Side-chain changes in a minibinder against the sulfur reduction protein DsrE

The site on DsrE from Betaproteobacteria poses a problem of mixed chemistry. Its helices present alanine, valine, leucine and methionine alongside glutamine and tyrosine, while the adjoining loops carry acidic side chains. A binder has to cover the nonpolar surface without leaving the polar groups short of partners. All structures and outcomes here come from computational prediction, and real binding may differ.

Target sequence: MSGHPSLAILMWSADLSAPERLATPFVMAQAALALDATVELYFTARSVQLLTPAAGATPIGFGAERLALGAYLAQSHAAGVRMYACSQALHAAGLRREDLIPACQGLGGSVQFIDRSLDPAWRTLVF

Starting binder, 89 residues: SSHLARLLEHVGEERGPRMPPEARPYAGQAFAAVDRAAERARGASPEEQARIASELIREVERIAEGAPKELQVEVMKIAMYLRALIYLQ

This is the structural model for those sequences.
């Protein structure tokens, strides 16, 4: 932990139906990494589908700037971002841990996200 | 000058001091790419600015990927900063 607070981002409503809206949370995560902050991503509800390899092929971005969702996730993971998927959301989507990209750190996370939101060393954003 | 050119004018001044010494040759290549993109962006149409910005970010990513593995993240942070600077307006 350098001198910056840590950032926990909850992906709740983001999905592939509006790929132009997906870029903002990942660019914000990358901005935090560029400022040497610790970053965690929590995926719940419909957003758990973003952690599948098939979703990773979807180009997201702004206008002419297009990068596959999987490349954003890979860049973030390489820079130390930890990623968690809600197990109840996976079950509701008919997905298992094995269906997710390897970069996903583990299942669960709702209680852990709330723990972050109650911790003054952490800031939270919800998408 | 153009909106993109103004955004890019001070990137090296903002990010250069943050770079660890061993990453500075690769950071220098990235900042040179930023300066060239800023020059190309002068007077550029909005469509040309979008293209210049995308090409710049890809070039910086390639510079980072060409760095030794232990330095790649530090150099990639320049591309991450540029993406945020350009697209979170």
């Amino acid at each position: 932990m350098s001198g910056h607070p840590s950032l926990a981002i909850l992906m709740w409503s983001a999905d592939l139906s509006a790929p132009e809206r997906l870029a903002t949370p990942f660019v914000m995560a990358q901005a935090a990494l560029a400022l040497d902050a610790t970053v965690e991503l929590y995926f719940t509800a419909r957003s758990v589908q973003l952690l599948t390899p098939a979703a990773g092929a979807t180009p997201i971005g702004f206008g002419a700037e297009r990068l596959a969702l999987g490349a954003y996730l890979a860049q973030s993971h390489a820079a130390g971002v930890r990623m968690y998927a809600c197990s109840q959301a996976l079950h509701a989507a008919g997905l298992r841990r094995e269906d997710l990209i390897p970069a996903c750190q583990g299942l669960g996370g709702s209680v852990q996200f709330i723990d972050r939101s109650l911790d003054p060393a952490w800031r939270t954003l919800v998408f | 000058s153009s909106h993109l050119a103004r955004l890019l004018e001070h990137v090296g001044e903002e990010r250069g001091p943050r770079m660890p010494p061993e990453a500075r040759p690769y950071a220098g290549q990235a900042f040179a790419a930023v300066d060239r993109a800023a020059e190309r962006a002068r007077g550029a149409s909005p469509e040309e600015q979008a293209r210049i910005a995308s090409e710049l970010i890809r070039e910086v990513e390639r510079i980072a990927e060409g760095a030794p593995k232990e330095l790649q993240v530090e150099v990639m942070k320049i591309a991450m900063y540029l993406r945020a600077l350009i697209y979170l307006q």

The binder meets the target mainly through helix 4, with further contacts from helices 1 and 3. Each candidate is made from, and compared with, the best design so far, called the parent sequence. Changed residues always belong to the binder.

Candidate 1. Ala50 to Gln is combined with Arg83 to His. Ala50 only grazes target Ala64, whereas Arg83 lies against target Val27 and Tyr72, hydrogen-bonds to Gln30 and forms a salt bridge with Glu65. The candidate ranks far worse, and no reliable binding arrangement is predicted. Histidine is shorter than arginine and mostly uncharged, so it probably cannot serve all these partners, although Gln50 may share the blame.

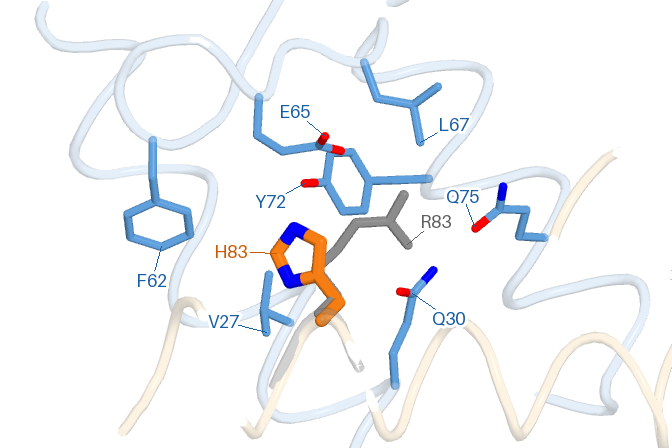
Arg83 to His near target Val27, Gln30, Glu65 and Tyr72, with the old side chain gray, the new one orange and target residues blue. Dashes in these pictures mark polar contacts in a single prediction; the text follows the consensus of the predictions, so the two can differ.

Candidate 2. Arg15 to Trp alters a helix 1 residue that hydrogen-bonds to the backbone of target Ala34. This candidate scores below the parent sequence. Tryptophan rests against Ala34 without making the hydrogen bond, and binder Ala84 loses contact with target Ala31. Nonpolar contact alone appears to be a poor exchange for the backbone bond.

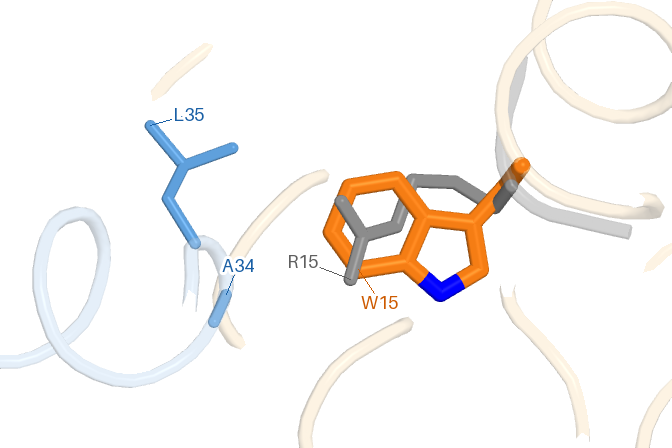
Arg15 to Trp beside target Ala34 and Leu35.

Candidate 3. The changes are Ser54 to Asp and Tyr87 to Asp. Ser54 lightly brushes target Ala64 and Glu65, and Tyr87 lies against target Phe62 and Glu65. The pair ranks far worse, leaving the binder's placement uncertain. Both new carboxylates would sit near Glu65, which makes charge repulsion a likely cause, perhaps compounded by loss of the ring.

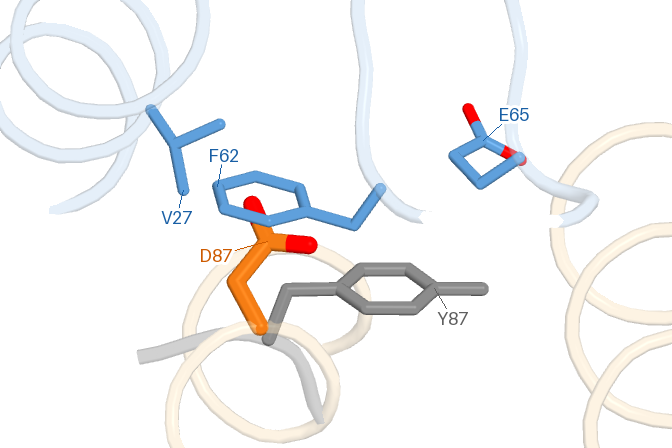
Tyr87 to Asp near target Val27, Phe62 and Glu65.

Candidate 4. Arg15 to Tyr comes with Ala41 to Ser. Arg15 supplies the hydrogen bond to the backbone of target Ala34, while Ala41 in helix 2 has no stable contact with the target. The candidate ranks better and becomes the parent sequence, carrying both changes forward. Tyr15 keeps the hydrogen bond and also lies against Ala34, and binder Ile57 gains contact with target Glu65. Supplying both a ring and the bond, which tryptophan does not manage here, plausibly explains the gain. Ser41 makes no stable target contact either, but an indirect contribution cannot be excluded.

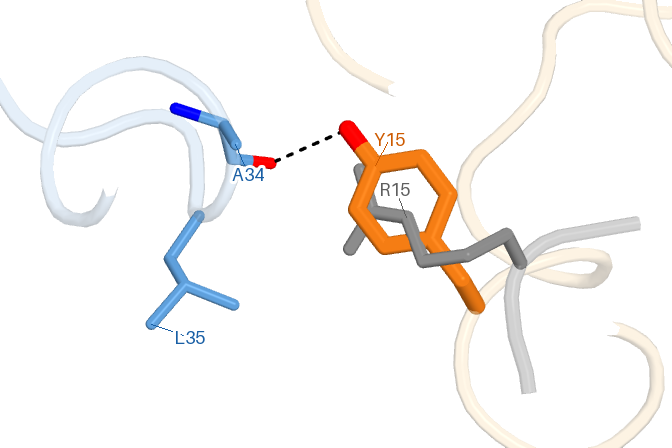
Arg15 to Tyr beside target Ala34 and Leu35.

Candidate 5. Tyr87 to Gln replaces the ring that lies against target Phe62 and Glu65. The result scores below the parent sequence. Gln87 touches Glu65 and hydrogen-bonds to its backbone, and binder Arg83 adds a hydrogen bond to target Gln75. In this setting the new bonds apparently do not make up for the lost contact with Phe62.

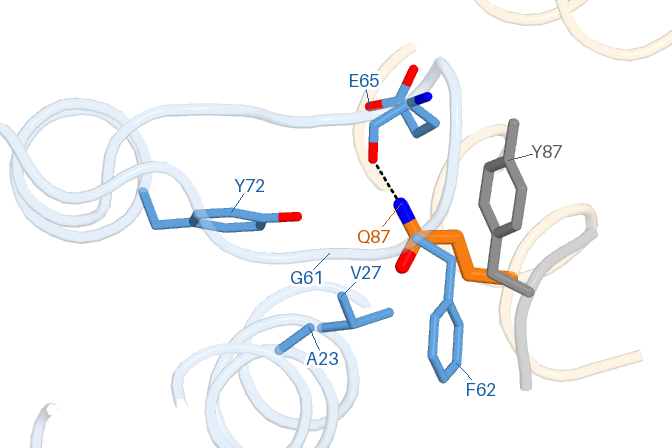
Tyr87 to Gln among target Phe62, Glu65 and Tyr72.

Candidate 6. Ala50 to Val is paired with Arg83 to Pro. Ala50 sits at the fringe of the site by target Ala64, and Arg83 engages target Val27, Gln30, Glu65 and Tyr72. A far worse ranking follows, with no dependable model of the complex. Proline removes the charge and lacks the backbone NH that a helix needs, so it is the likelier culprit, though the two changes are not separated.

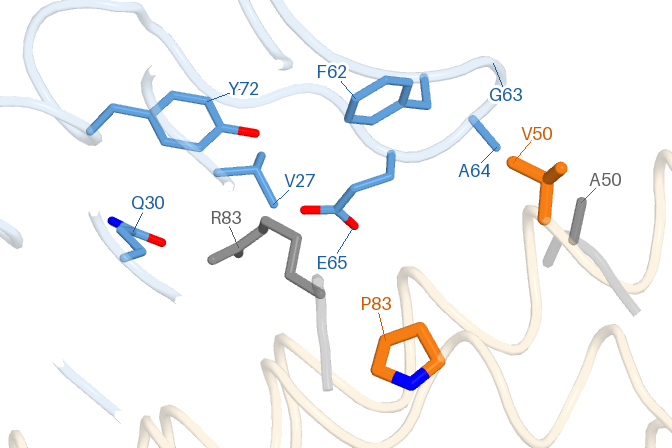
Arg83 to Pro and Ala50 to Val, with target Val27, Gln30, Ala64, Glu65 and Tyr72.

Candidate 7. Met76 to Ile and Ala84 to Asp both fall in helix 4. Met76 makes glancing contact with target Gln75, and Ala84 sits against target Ala31. The candidate scores far below the parent sequence and cannot be placed on the target with confidence. Aspartate would push a charge into a close nonpolar contact, and the branched isoleucine may also suit the helix less well than methionine.

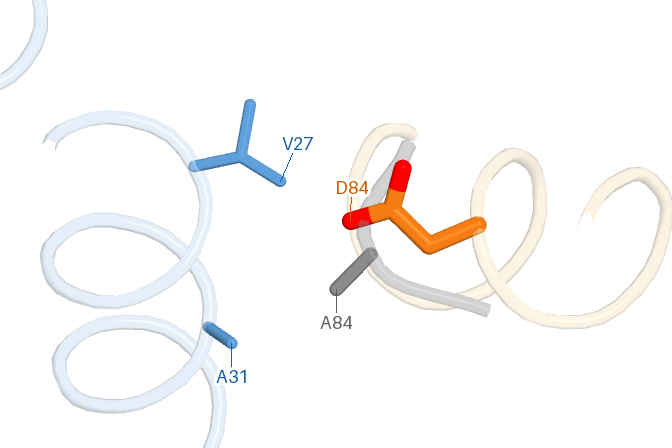
Ala84 to Asp near target Val27 and Ala31.

Candidate 8. Lys77 to Glu accompanies Arg83 to His. Lys77 runs along target Leu33 and Ala34 and pairs with Asp36, while Arg83 pairs with target Glu65 amid its other contacts. Together the changes rank far worse, and the prediction settles on no clear complex. The likely reason is that both salt bridges are forfeited, with Glu77 also setting a like charge against Asp36.

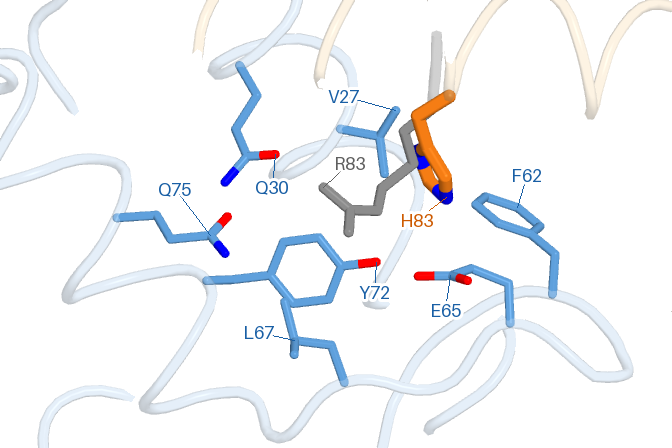
Arg83 to His near target Gln30, Glu65 and Tyr72.

Candidate 9. Tyr15 to Glu is made with Arg83 to Leu. Tyr15 covers and hydrogen-bonds to target Ala34, and Arg83 reaches across target Val27 and Tyr72 to Gln30 and Glu65. This combination also scores far below the parent sequence, with no trustworthy placement. Leucine can offer only nonpolar contact, and glutamate has neither tyrosine's ring nor a side-chain donor, so either change could be responsible.

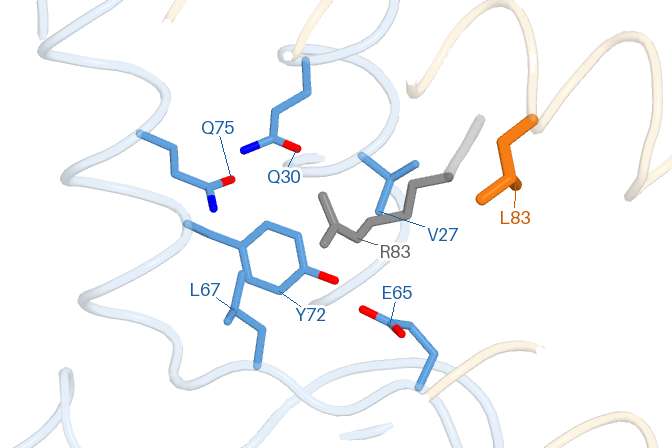
Arg83 to Leu near target Val27, Gln30, Glu65 and Tyr72.

Candidate 10. Tyr15 to Glu is now joined by Arg18 to Asp. Tyr15 engages target Ala34, while Arg18 touches target Leu35, hydrogen-bonds to its backbone and forms a salt bridge with Asp36. The candidate ranks far worse. Neither new residue keeps a stable target contact, and binder Ser54 and Ile57 lose their interactions with target Glu65. Added negative charge near Asp36 probably drives helix 1 away from this edge of the site.

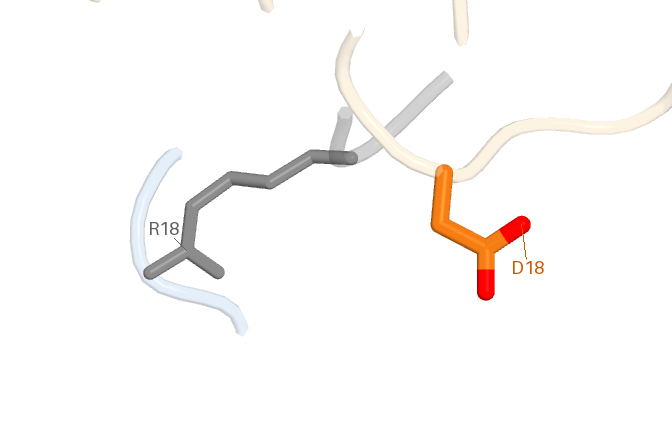
Arg18 to Asp in helix 1 of the binder.

Candidate 11. Met80 to Phe changes a central helix 4 residue that contacts target Gln30, Leu33 and Gln75. It scores above the parent sequence and is carried forward. The ring lies against Gln30 and Gln75 and reaches target Ala79, and the Leu33 contact, absent here, returns in later models. A broad, rigid side chain presumably fills this space better. The gain comes even though binder Arg18 loses its hydrogen bond to target Leu35 and binder Ala84 leaves target Ala31.

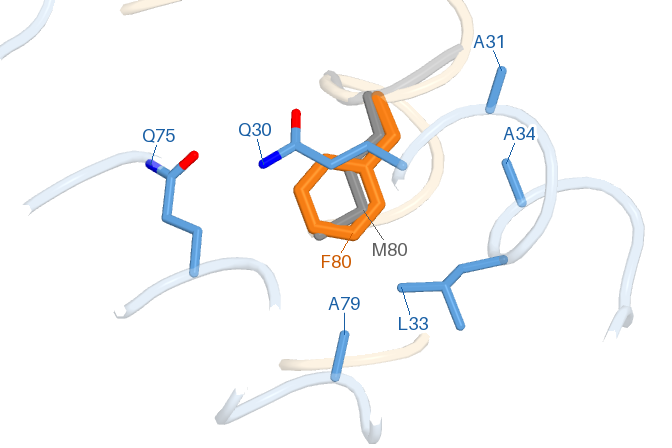
Mеt80 to Phe among target Gln30, Leu33, Gln75 and Ala79.

Candidate 12. Arg58 to Glu is combined with Tyr87 to Asn. In the parent sequence, Arg58 forms a salt bridge with target Glu65, and Tyr87 contacts target Phe62 and Glu65. The ranking is worse. Asn87 retains only Phe62, and Glu58 has no stable target partner. Binder Ser54 loses its hydrogen bond to Glu65, and binder Glu61 now lies close to that like charge. Although binder Arg83 gains a bond to target Gln75, the surroundings of Glu65 seem to have become too acidic.

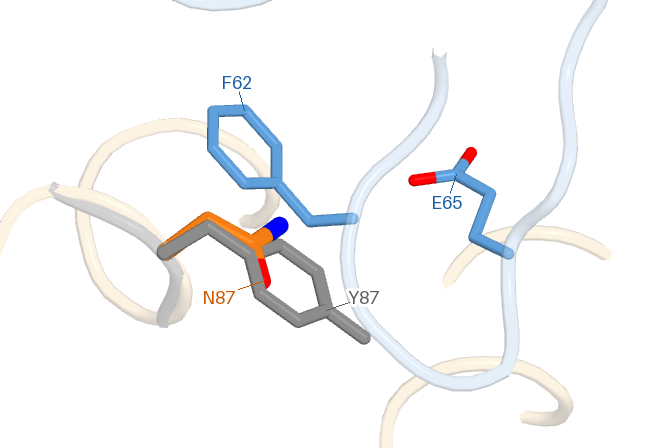
Tyr87 to Asn beside target Phe62 and Glu65.

Candidate 13. Tyr87 to Gln is made alone on the parent sequence that carries Phe80, again replacing the ring against target Phe62 and Glu65. It ranks worse. Gln87 only skims target Val27, Glu65 and Tyr72, so the aromatic contact appears to be surrendered for little return.

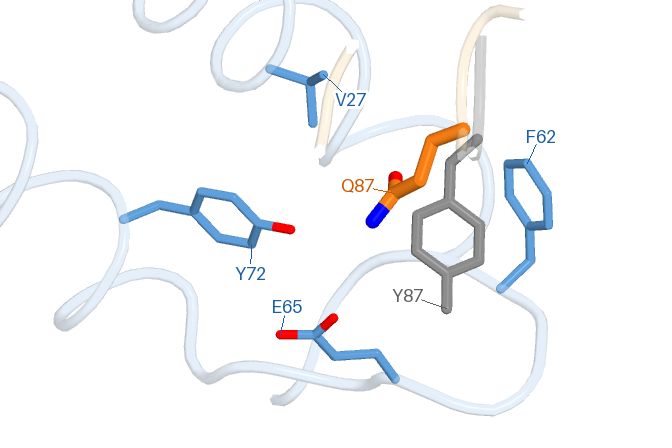
Tyr87 to Gln near target Val27, Phe62, Glu65 and Tyr72.

Candidate 14. Glu61 to Met is paired with Tyr87 to Gln. Glu61 in helix 3 hydrogen-bonds to target Gln75, and Tyr87 lies against target Phe62 and Glu65. This candidate scores above the parent sequence and replaces it, with both changes kept. Met61 and binder Met76 rest against Gln75, binder Arg83 hydrogen-bonds to it, and Gln87 hydrogen-bonds to target Glu65 and Tyr72. Binder Ser54 and Arg58 give up their polar links to Glu65. Because Met61 is the only difference from candidate 13, it accounts for the reversal, perhaps by removing a negative charge near Glu65 and letting the helices settle closer. Met61 is not tested with Tyr87, so whether Gln87 itself helps is unknown.

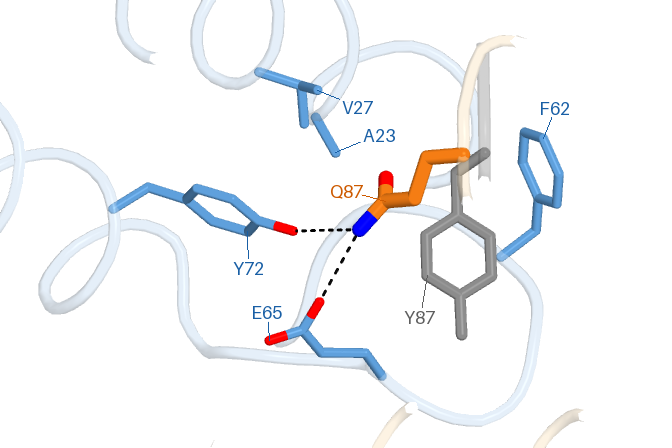
Tyr87 to Gln with target Val27, Phe62, Glu65 and Tyr72.

Candidate 15. Lys77 to Phe comes with Arg83 to Leu. Lys77 contacts target Leu33, Ala34 and Asp36, and Arg83 now contacts target Gln75 as well as Val27, Gln30, Glu65 and Tyr72. The candidate ranks far worse. The binder is modelled in a different position, with Phe77 against target Arg123 and Leu125, and Leu83 against target Met28. This suggests that the salt bridges help to fix its orientation in a way that nonpolar side chains cannot.

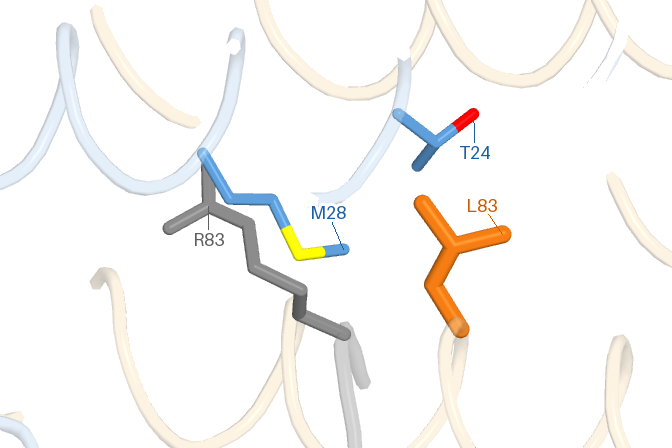
Arg83 to Leu with target Thr24 and Met28.

Candidate 16. The changes are Phe80 to Ile and Leu88 to Asp. Phe80 contacts target Gln30, Leu33, Gln75 and Ala79, and Leu88, just past helix 4, covers target Val27 and Met28. The pair scores far below the parent sequence, and the predicted complex is unreliable. Isoleucine probably lacks the reach of methionine or phenylalanine, and aspartate would put a charge on a nonpolar patch; their separate effects are unknown.

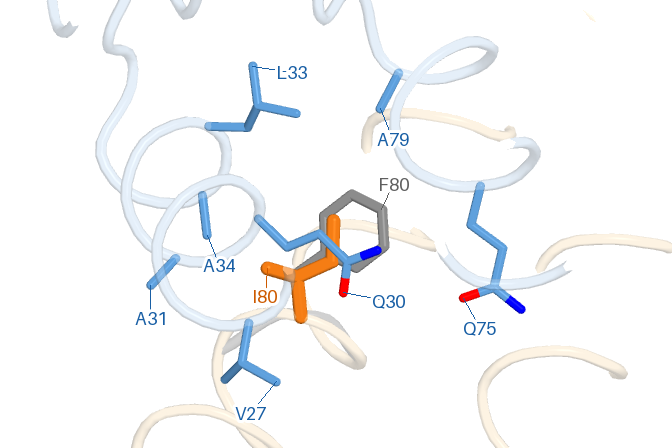
Phe80 to Ile among target Gln30, Leu33, Gln75 and Ala79.

Candidate 17. Tyr15 to Val is combined with Arg83 to Phe. Tyr15 touches and hydrogen-bonds to target Ala34, and Arg83 holds its network around target Gln30, Glu65 and Gln75. The outcome is a far worse ranking, without a well-defined binding position. Neither new side chain can donate a hydrogen bond, and phenylalanine's bulk is unlikely to stand in for arginine's charge.

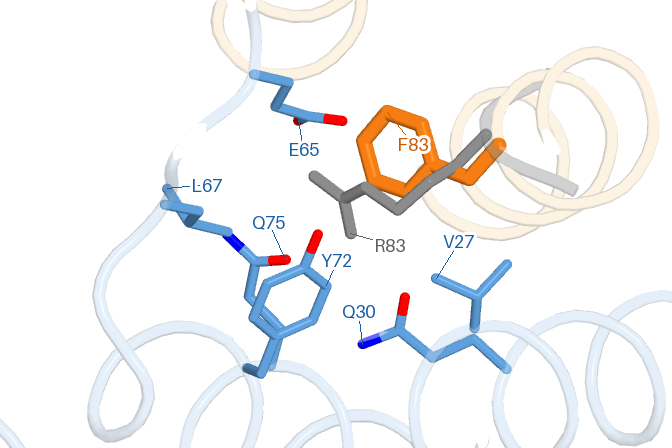
Arg83 to Phe near target Val27, Gln30, Glu65, Tyr72 and Gln75.

The best design overall is candidate 14, which ranks far better than the start and has a confidently predicted interface. It carries Arg15 to Tyr, Ala41 to Ser, Glu61 to Met, Met80 to Phe and Tyr87 to Gln.

Final sequence: SSHLARLLEHVGEEYGPRMPPEARPYAGQAFAAVDRAAERSRGASPEEQARIASELIREVMRIAEGAPKELQVEVMKIAFYLRALIQLQ

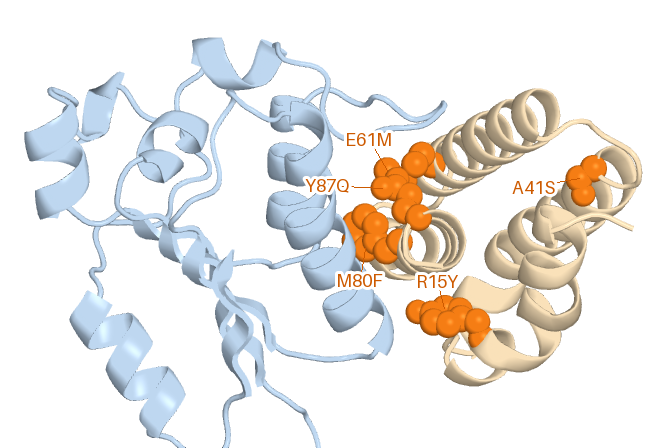
The whole final complex, with the target pale blue, the binder pale orange and the side chains that differ from the start as orange spheres.

For this target, the predictions favor a helix that combines nonpolar cover with positive charges facing the acidic loops. Binder Arg83 pairs with target Glu65 and hydrogen-bonds to Gln30 and Gln75, while binder Lys77 and Arg18 pair with target Asp36. Every candidate lacking one of these basic residues ranks far worse, although each also carries a second change. Between the charges, the models favor phenylalanine at binder position 80, with Leu88 over target Val27 and Met28 and Val73 against target Ala79. Position 15 suits tyrosine, which both covers target Ala34 and bonds to its backbone. Position 87 depends on context: tyrosine is preferred while Glu61 is present, and glutamine is favored only together with Met61 against target Gln75. The predictions argue against new acidic side chains near target Asp36 or Glu65, charges on the nonpolar patch around Val27, Met28 and Ala31, and trading the salt bridges for hydrophobic bulk.